# Antibody Fv mutants against a bacterial polyketide cyclase

The target is a bacterial polyketide cyclase.

Target sequence: MVQRVDVKVRSDAPPERVYRLAADVSTWPEWSPVLRYEVEREGDANGVGEVRVFHNKGRKVPTREEVVELTPNRRVGYVLLSGLAIRDYRAFIDLAPDGGGTTIRWHSSFEPKVPGTGWFYRRVLRSVIARYAEGLAARAASGN

Starting Fv, with the heavy and light chains each numbered sequentially: VH: QITLKESGPTLVKPTQTLTLTCTFSGFNSLYPHMGLSWIRQPPGKALEWLASILSADDNYYNPSLKSRLTVTKDTSKNQVVLTMTNMDPVDTATYYCARKYNRGFGYWGQGTLVTVSS VL: DIQMTQSPSSLSTSVGDRVTITCRASQDISEYLAWYQQKPGKAPKLLIYDASILKSGVASRFSGSGSGTDFTFTISSLQPEDVATYFCQQADSKPLTFGQGTKLEIK

Predicted starting complex, target first:
């Protein structure tokens, strides 16, 4: 059964500033639970196809993710390649103008590899994505 | 892989403004949102971080030099430009552009030596 | 500003020897320390970040340890190509600051 996570957070920063942080993997340790990353494969001229390996606080197994969509100031899309017992994970960071700021909608869909574990992964991933979205919102608003 | 190259004058007179350009390129990807940093090294001395830029509204300067430094980014030319005003002989150094890899600078240009002398 | 103090300032030793260089931060920087190698006329090369994480492609004879204020960089068995200057750098807070370097030579 398909599981869905959908988190919305507002930032006082305009979409352009939020996007520049979300689209650049080198910024993620500054605002998210990512402790470190490796770039396994570089993306194209716009960054699509980049494969990154994330080492997150509280996790032993790193996750591998691939950037599959970049729409300037509007969307960062990625898929999970490995690191969790789930399949067909696809996520989007959608940015919408909101009174001089930005509504960040970080949402995803997936299926569990092991039947009956979908609710667990949905709960865990919602908590993690909420932390990511709040970190992004705060970092974007704290720029110079 | 990302390639970085510094360009600009190698000799500058005291009180003049230095302008250095970092041009970045790669075989398979160029990131229009790439964050870059400027770091200098006086001969025989420690490296000194000068500035970092992600965008026009998201940049950081070394507080000791902030009044003299400006960084700008031209994504259409894949360039970051450093401007440093009121140059002095103590500013003689090799100037590098660099990109972060995690919490270190994993990608560096070859550097350009700038001599400030009458 | 966080001051980074390296010791020793220079070191001369033999191929095959174990080399140890220390770096001390003027305040707690957690594990946010990087080590670099720089050969004459060349840009620095990142070897280690987060005190102990070896960058991909760096030889396994290089290692780092420490947290807080005291950090150690080790070459387990010195090779001729390791002649260089080595720096630490704190990445905890801006301005980012570097150690003065340790010049390593072979007897």
């Amino acid at each position: 059964m398909v599981q869905r996570v959908d988190v919305k957070v507002r930032s006082d920063a305009p979409p352009e500033r939020v996007y520049r942080l979300a689209a650049d993997v080198s910024t993620w340790p500054e605002w998210s639970p990512v402790l470190r990353y490796e770039v396994e494969r570089e993306g194209d001229a716009n960054g699509v196809g980049e494969v990154r390996v994330f080492h997150n606080k509280g996790r032993k197994v790193p996750t591998r993710e691939e950037v599959v969509e970049l729409t300037p100031n509007r969307r960062v899309g990625y898929v999970l390649l490995s690191g969790l017992a789930i399949r067909d994970y696809r996520a989007f960071i959608d940015l919408a103008p909101d009174g001089g700021g930005t509504t960040i909608r970080w949402h995803s869909s997936f299926e569990p590899k092991v039947p009956g574990t979908g609710w667990f992964y949905r709960r865990v991933l919602r908590s993690v994505i909420a932390r990511y979205a709040e970190g992004l919102a705060a970092r974007a608003a704290s720029g110079n | 892989q990302i390639t970085l190259k510094e360009s600009g004058p190698t000799l500058v007179k005291p009180t003049q403004t230095l302008t250095l350009t970092c041009t970045f390129s790669g075989f398979n990807s160029l990131y229009p949102h790439m964050g870059l940093s400027w770091i200098r090294q006086p001969p025989g001395k420690a490296l000194e971080w000068l500035a970092s830029i992600l965008s026009a509204d998201d940049n950081y300067y070394n507080p000791s030099l902030k009044s003299r430094l400006t960084v700008t980014k031209d994504t259409s030319k894949n360039q970051v430009v450093l401007t440093m005003t009121n140059m002095d002989p103590v500013d003689t150094a090799t100037y590098y552009c660099a990109r972060k890899y995690n919490r270190g600078f994993g990608y560096w240009g070859q550097g350009t030596l700038v001599t400030v002398s009458s | 500003d966080i001051q980074m103090t390296q010791s020793p300032s220079s070191l001369s030793t033999s191929v095959g020897d174990r080399v140890t260089i220390t770096c001390r931060a003027s305040q707690d920087i957690s594990e946010y320390l990087a080590w670099y190698q720089q050969k004459p006329g060349k840009a620095p090369k990142l070897l280690i970040y987060d005190a102990s994480i070896l960058k991909s492609g760096v030889a396994s004879r290089f290692s780092g340890s420490g947290s807080g204020t005291d950090f150690t960089f080790t070459i387990s068995s010195l090779q001729p190509e390791d002649v260089a200057t080595y720096f630490c750098q704190q990445a905890d807070s801006k301005p980012l600051t570097f150690g003065q370097g340790t010049k390593l030579e072979i007897k």

Every structure and every effect on binding described here is computed, and none has been measured.

## Heavy CDR-H1 and CDR-H2

The first mutant, heavy S29L, leaves predicted affinity about where it was. This CDR-H1 serine only grazes target A45, and the leucine finds no lasting partner. The pose shifts, bringing heavy Y31 against target P72 and forming salt bridges from heavy D57 to target R20 and from heavy R99 to target E42. In exchange, heavy S55 loses its hydrogen bond to target R20, and heavy N102 loses part of its hold on target R36 and Y37. Gains and losses seem to cancel, and the starting design remains the running best.

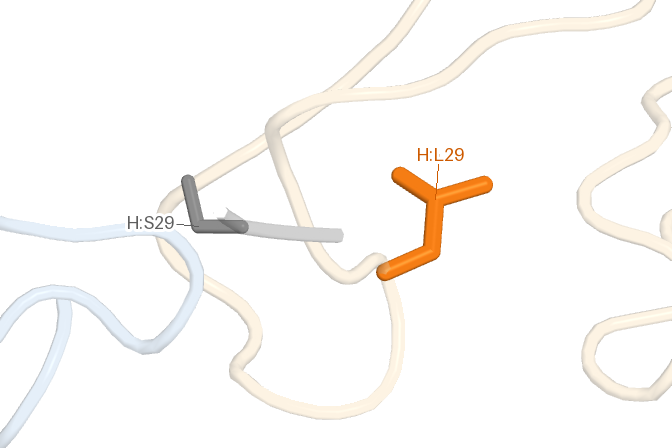
Heavy S29L, with the old binder laid onto the new pose, the old side chain gray and the new one orange; target residues are blue in close-ups, but none is near enough to draw here. These views use one predicted model apiece and draw its polar contacts as dashes; the text counts only contacts that most of the models share.

With heavy L54E, in CDR-H2, predicted affinity rises. The leucine makes only glancing contact with target R20 and L21, while the glutamate lies near target E30, a pairing of like charges that cannot explain the gain. The benefit may come from the accompanying shift in pose. Heavy N28 now hydrogen-bonds to the backbone of target G43, and heavy L30 and Y31 settle against target Y19 and R20, respectively, although heavy S55 gives up its hydrogen bond to target R20. This mutant becomes the running best.

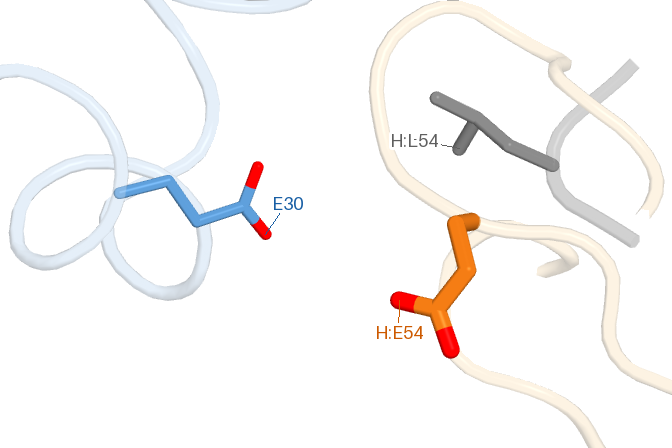
Heavy L54E beside target E30, with the old binder laid onto the new pose.

Heavy D57T is predicted to impair binding severely. The aspartate forms a salt bridge with R20 on a target helix, and with threonine in its place the Fv cannot be positioned reliably. Threonine is neutral and branches close to the backbone, so it is a poor substitute for a carboxylate facing an arginine. Loss of the charge pair is the likely cause, and the aspartate stays.

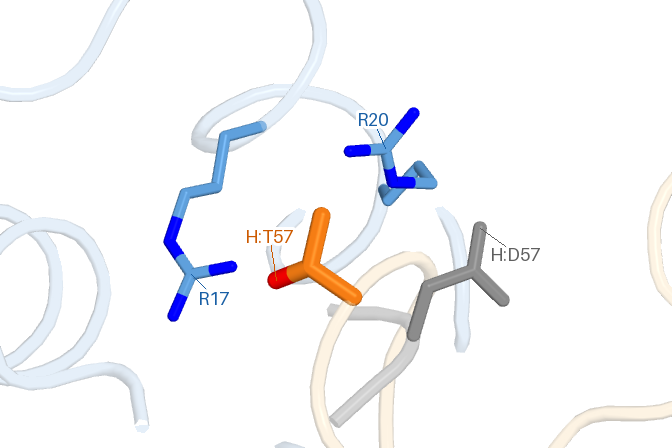
Heavy D57T with target R17 and R20, the mutant laid onto the earlier design's pose.

The modelled interaction gets much weaker with heavy A56Q + Y60T, both in CDR-H2. Heavy A56 nestles against target R17 and L21 and hydrogen-bonds to that arginine through its backbone, whereas heavy Y60 has no consistent target contact in the running best. The mutant gives no trustworthy pose to inspect. Glutamine may be too large for the space the alanine occupies, but the tyrosine could also support the loop, and the pair does not separate these effects. Neither mutation is kept.

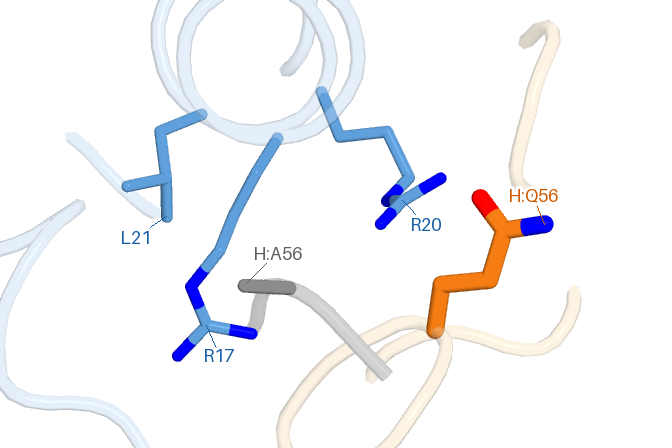
Heavy A56Q with target R17, R20 and L21, the mutant laid onto the earlier design's pose.

## CDR-H1 and CDR-H3 at a target helix and strand

Heavy Y31V + N102I is computed to be strongly unfavorable and is set aside. In CDR-H1, heavy Y31 lies against target Y19 and R20. In CDR-H3, heavy N102 rests on target Y37, with hydrogen bonds that involve the backbones of both residues. Valine offers much less surface than an aromatic ring, and an isoleucine side chain cannot hydrogen-bond. Either could matter, and the mutant's placement is too uncertain to show which contacts survive.

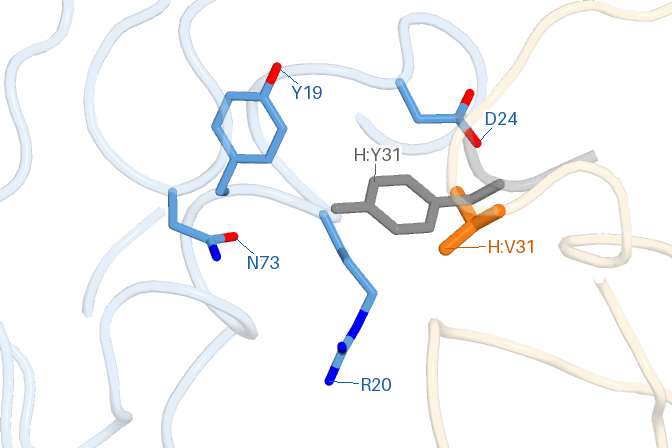
Heavy Y31V with target Y19, R20, D24 and N73, the mutant laid onto the earlier design's pose.

For heavy N102V alone, predicted affinity falls steeply. Again no dependable pose emerges, but here a single position is responsible. The asparagine amide can satisfy the polar backbone of the target strand at Y37, which valine, although similar in size, cannot. This suggests that the site needs hydrogen bonding as well as packing. It also means that losing the asparagine might account for the previous result, leaving the importance of heavy Y31 unresolved. The running best keeps heavy N102.

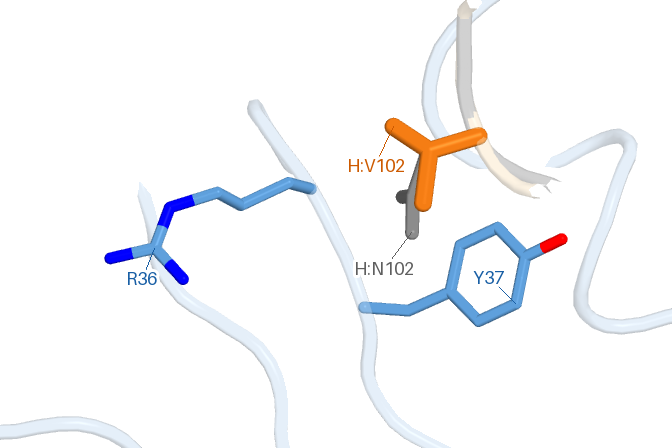
Heavy N102V with target R36 and Y37, the mutant laid onto the earlier design's pose.

## CDR-H2 and CDR-H1 at the target's helices and loops

Heavy S55E makes the modelled interaction far weaker. In the running best, this CDR-H2 serine sits against target T27 and hydrogen-bonds to target E30. Glutamate would put a longer, negatively charged side chain beside that carboxylate while removing the hydroxyl donor. Crowding and repulsion are plausible causes, although there is no reliable mutant pose to confirm them. The serine is retained, and the contrast with heavy L54E shows how differently adjacent positions can respond to the same side chain.

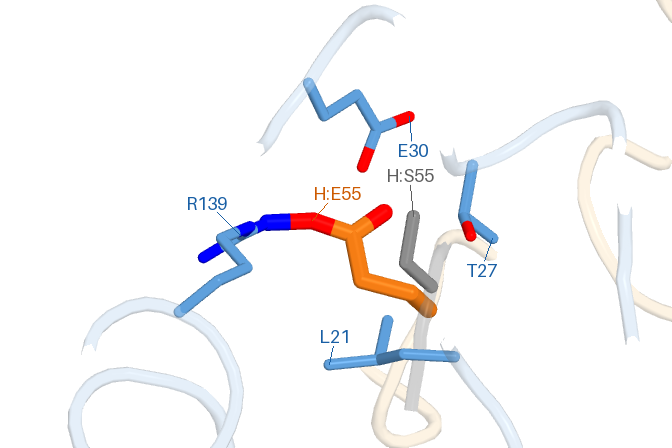
Heavy S55E with target L21, T27, E30 and R139.

Heavy N28P, in CDR-H1, is predicted to improve binding. The asparagine lies along target G43 and D44 and hydrogen-bonds to the glycine's backbone, whereas the proline merely brushes target A45, so the local contacts do not explain the gain. Elsewhere, heavy H33 meets target R20, and heavy S55 gains packing and a hydrogen bond with target D24. Heavy L30, Y31 and M34 lose their packing against target Y19, R20 and D24, respectively. Proline restricts the backbone and may help the loops seat differently. The mutation joins heavy L54E in the running best.

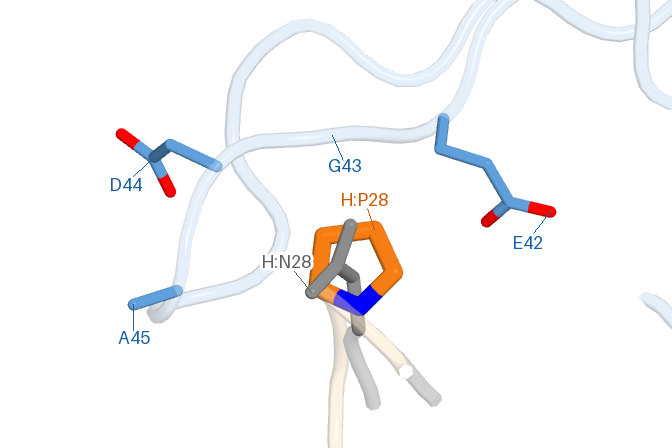
Heavy N28P with target E42, G43, D44 and A45.

Predicted affinity rises with heavy N59K, in CDR-H2. The asparagine has no stable target partner at this stage, and the lysine only just reaches N144, the last residue of the target chain. Heavy D58, meanwhile, loses its packing against that residue. The contacts offer no clear reason for the improvement, though a positive charge might help balance a loop carrying heavy E54, D57 and D58. The lysine is carried forward.

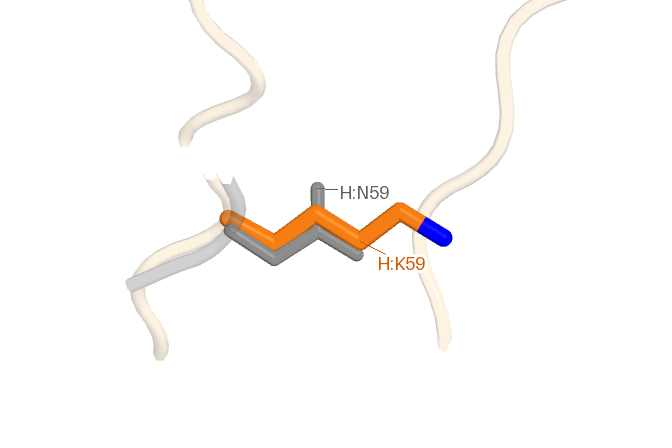
Heavy N59K, with no target residue near enough to be drawn.

Heavy H33A makes little difference to predicted binding. In the running best, this CDR-H1 histidine is only in marginal contact with target D24, and the alanine fits against target R20 instead. The imidazole ring therefore appears dispensable in this setting, but removing it brings no advantage, and the histidine stays.

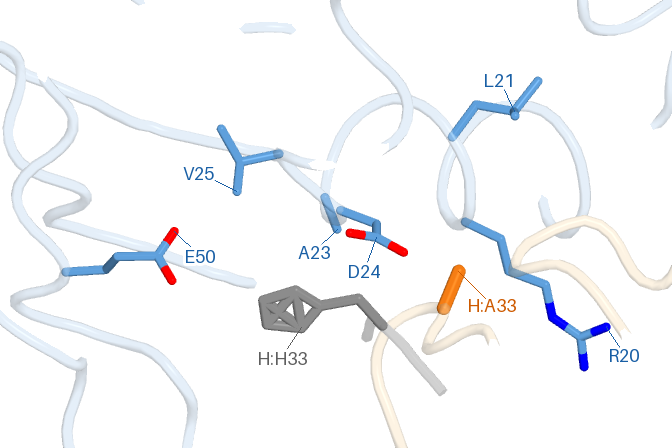
Heavy H33A with target R20, L21, A23, D24, V25 and E50.

## The light chain at target R36

Light Y49R + I53D is computed to be unfavorable. Light Y49, in the framework, and light I53, in CDR-L2, both lean against target R36. The new aspartate keeps that packing and adds a salt bridge, while the new arginine makes no persistent target contact. Heavy Y101 also picks up target E38, and heavy R103 hydrogen-bonds to the backbone of target L35.

These additions are not enough. An aromatic ring suits the flat guanidinium group of an arginine, and replacing it with another positive charge may cost more than the salt bridge returns. The aspartate could carry its own penalty for shedding water, so neither mutation can be singled out. Both are dropped.

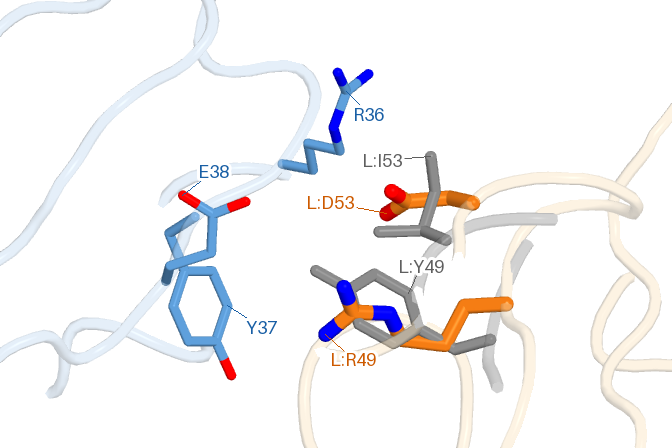
Light Y49R + I53D with target R36, Y37 and E38.

## The heavy chain at target N144 and the A45 loop

With heavy K59R, the modelled interaction is essentially unchanged. The lysine's faint contact with target N144 becomes a hydrogen bond from the arginine's backbone, while heavy Y101 loses its packing against target V39. Either long, basic side chain seems to serve here, and the running best keeps the lysine.

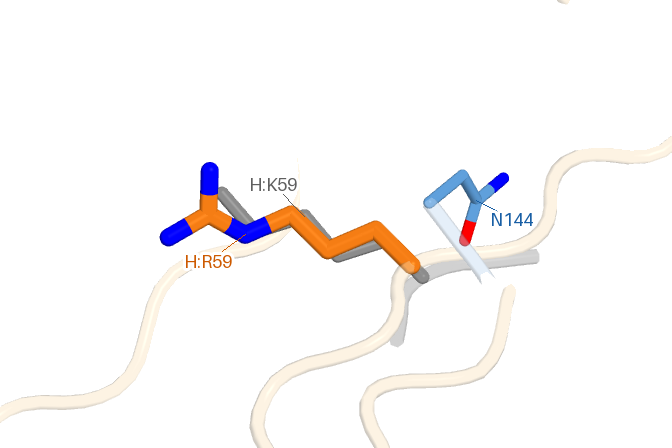
Heavy K59R beside target N144.

Heavy P28S + Y107H is computed to be favorable. The proline skims target A45, N46 and G47, whereas the serine engages this loop closely. It sits against target A45, makes a main-chain hydrogen bond with it, and also hydrogen-bonds to that residue's backbone and to target N46. Serine has both the backbone NH that proline lacks and a small hydroxyl side chain, which suits such a close polar approach.

In CDR-H3, heavy Y107 has only a slight contact with target E42, and the histidine has no lasting one. Elsewhere, heavy P32 gains packing against target L70, and heavy Y101 loses it against target V39. The serine's hydrogen bonds are an attractive explanation, but neither mutation is tested alone, so the credit belongs to the pair. Both enter the running best.

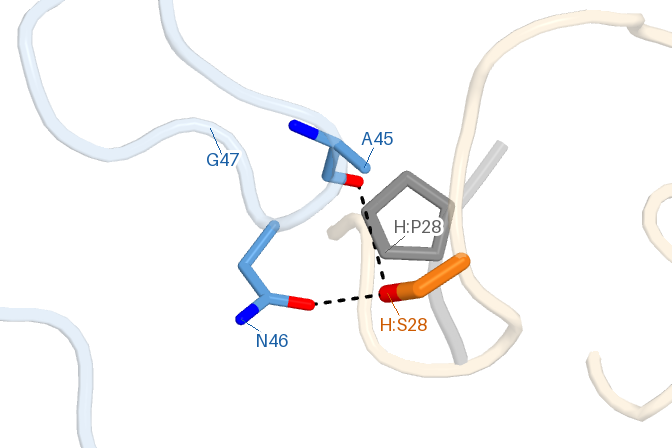
Heavy P28S with target A45, N46 and G47.

## CDR-H2 between target E30 and R139

Predicted affinity falls sharply with heavy E54K. In the running best, the glutamate is still near target E30 but now also forms a salt bridge with target R139. Lysine reverses the arrangement, lying against target E30 and pairing with its charge while approaching the positive target R139. Farther away, heavy I2 loses contact with target E42, and heavy P32 with target A23 and L70. Each side chain thus has both an attractive and a repulsive neighbor, but pairing with the arginine appears to support the wider interface better. The glutamate is kept.

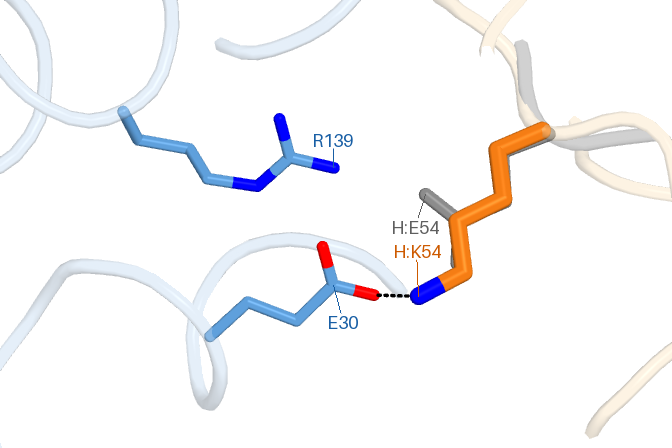
Heavy E54K with target E30 and R139.

Heavy E54H is predicted to impair binding, though less severely than the lysine. Histidine holds no steady contact with the target, so both the salt bridge to target R139 and the repulsion from target E30 disappear. The net loss suggests that the attraction outweighs the repulsion. That reading fits the whole series at this position, where glutamate does better than neutral leucine or largely neutral histidine, and much better than lysine. The running best is unchanged.

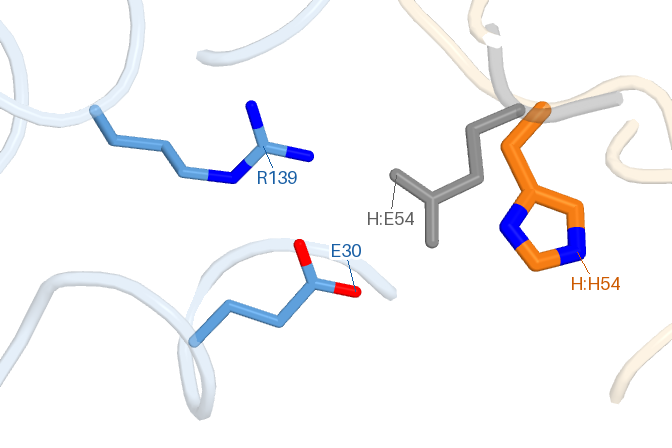
Heavy E54H with target E30 and R139.

## The interface as a whole

The best design overall carries heavy N28S + L54E + N59K + Y107H relative to the start, with the light chain unaltered. Its predicted affinity is far higher than that of the starting Fv, and its interface is modelled with confidence.

Final sequence: VH: QITLKESGPTLVKPTQTLTLTCTFSGFSSLYPHMGLSWIRQPPGKALEWLASIESADDKYYNPSLKSRLTVTKDTSKNQVVLTMTNMDPVDTATYYCARKYNRGFGHWGQGTLVTVSS VL: DIQMTQSPSSLSTSVGDRVTITCRASQDISEYLAWYQQKPGKAPKLLIYDASILKSGVASRFSGSGSGTDFTFTISSLQPEDVATYFCQQADSKPLTFGQGTKLEIK

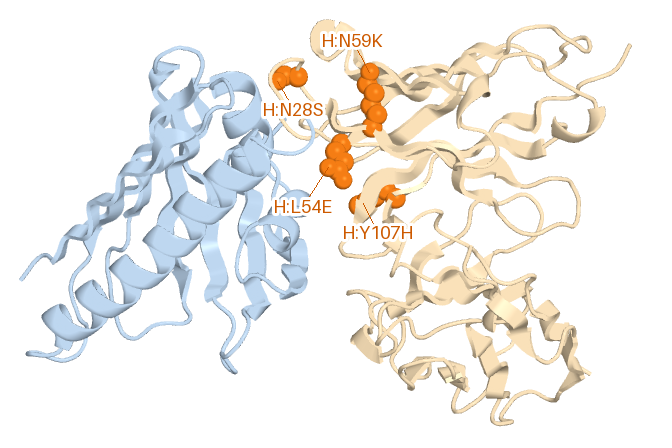
The whole final complex, with the target pale blue, the binder pale orange and the side chains that differ from the start shown as orange spheres.

The predictions favor a binder that meets the target's helical arginines with an acidic CDR-H2. Heavy E54 pairs with target R139, heavy D57 with target R20, and heavy D58 with target R17 and R139. Between these acids sit small residues, with heavy S55 hydrogen-bonding to target D24 and heavy A56 fitting against target R17 and L21. At heavy position 59, lysine and arginine do about equally well.

Along the target strand, the models favor a hydrogen-bonding amide at heavy N102 facing target Y37. Around it, heavy Y101 adds aromatic packing, heavy K100 pairs with target E30, and light Y49 and I53 give target R36 aromatic and aliphatic surfaces. In CDR-H1, a small polar residue at heavy position 28, favored together with heavy H107, engages target A45 and N46, while heavy P32 covers target A23 and L70.

The changes predicted to cost most are reversing the charge at heavy position 54, removing it at heavy 57, putting a long acidic side chain at heavy 55, and making heavy 102 hydrophobic. Enlarging heavy A56, shrinking heavy Y31 and placing charges on the light-chain contacts also call for caution, although that evidence comes only from paired mutations.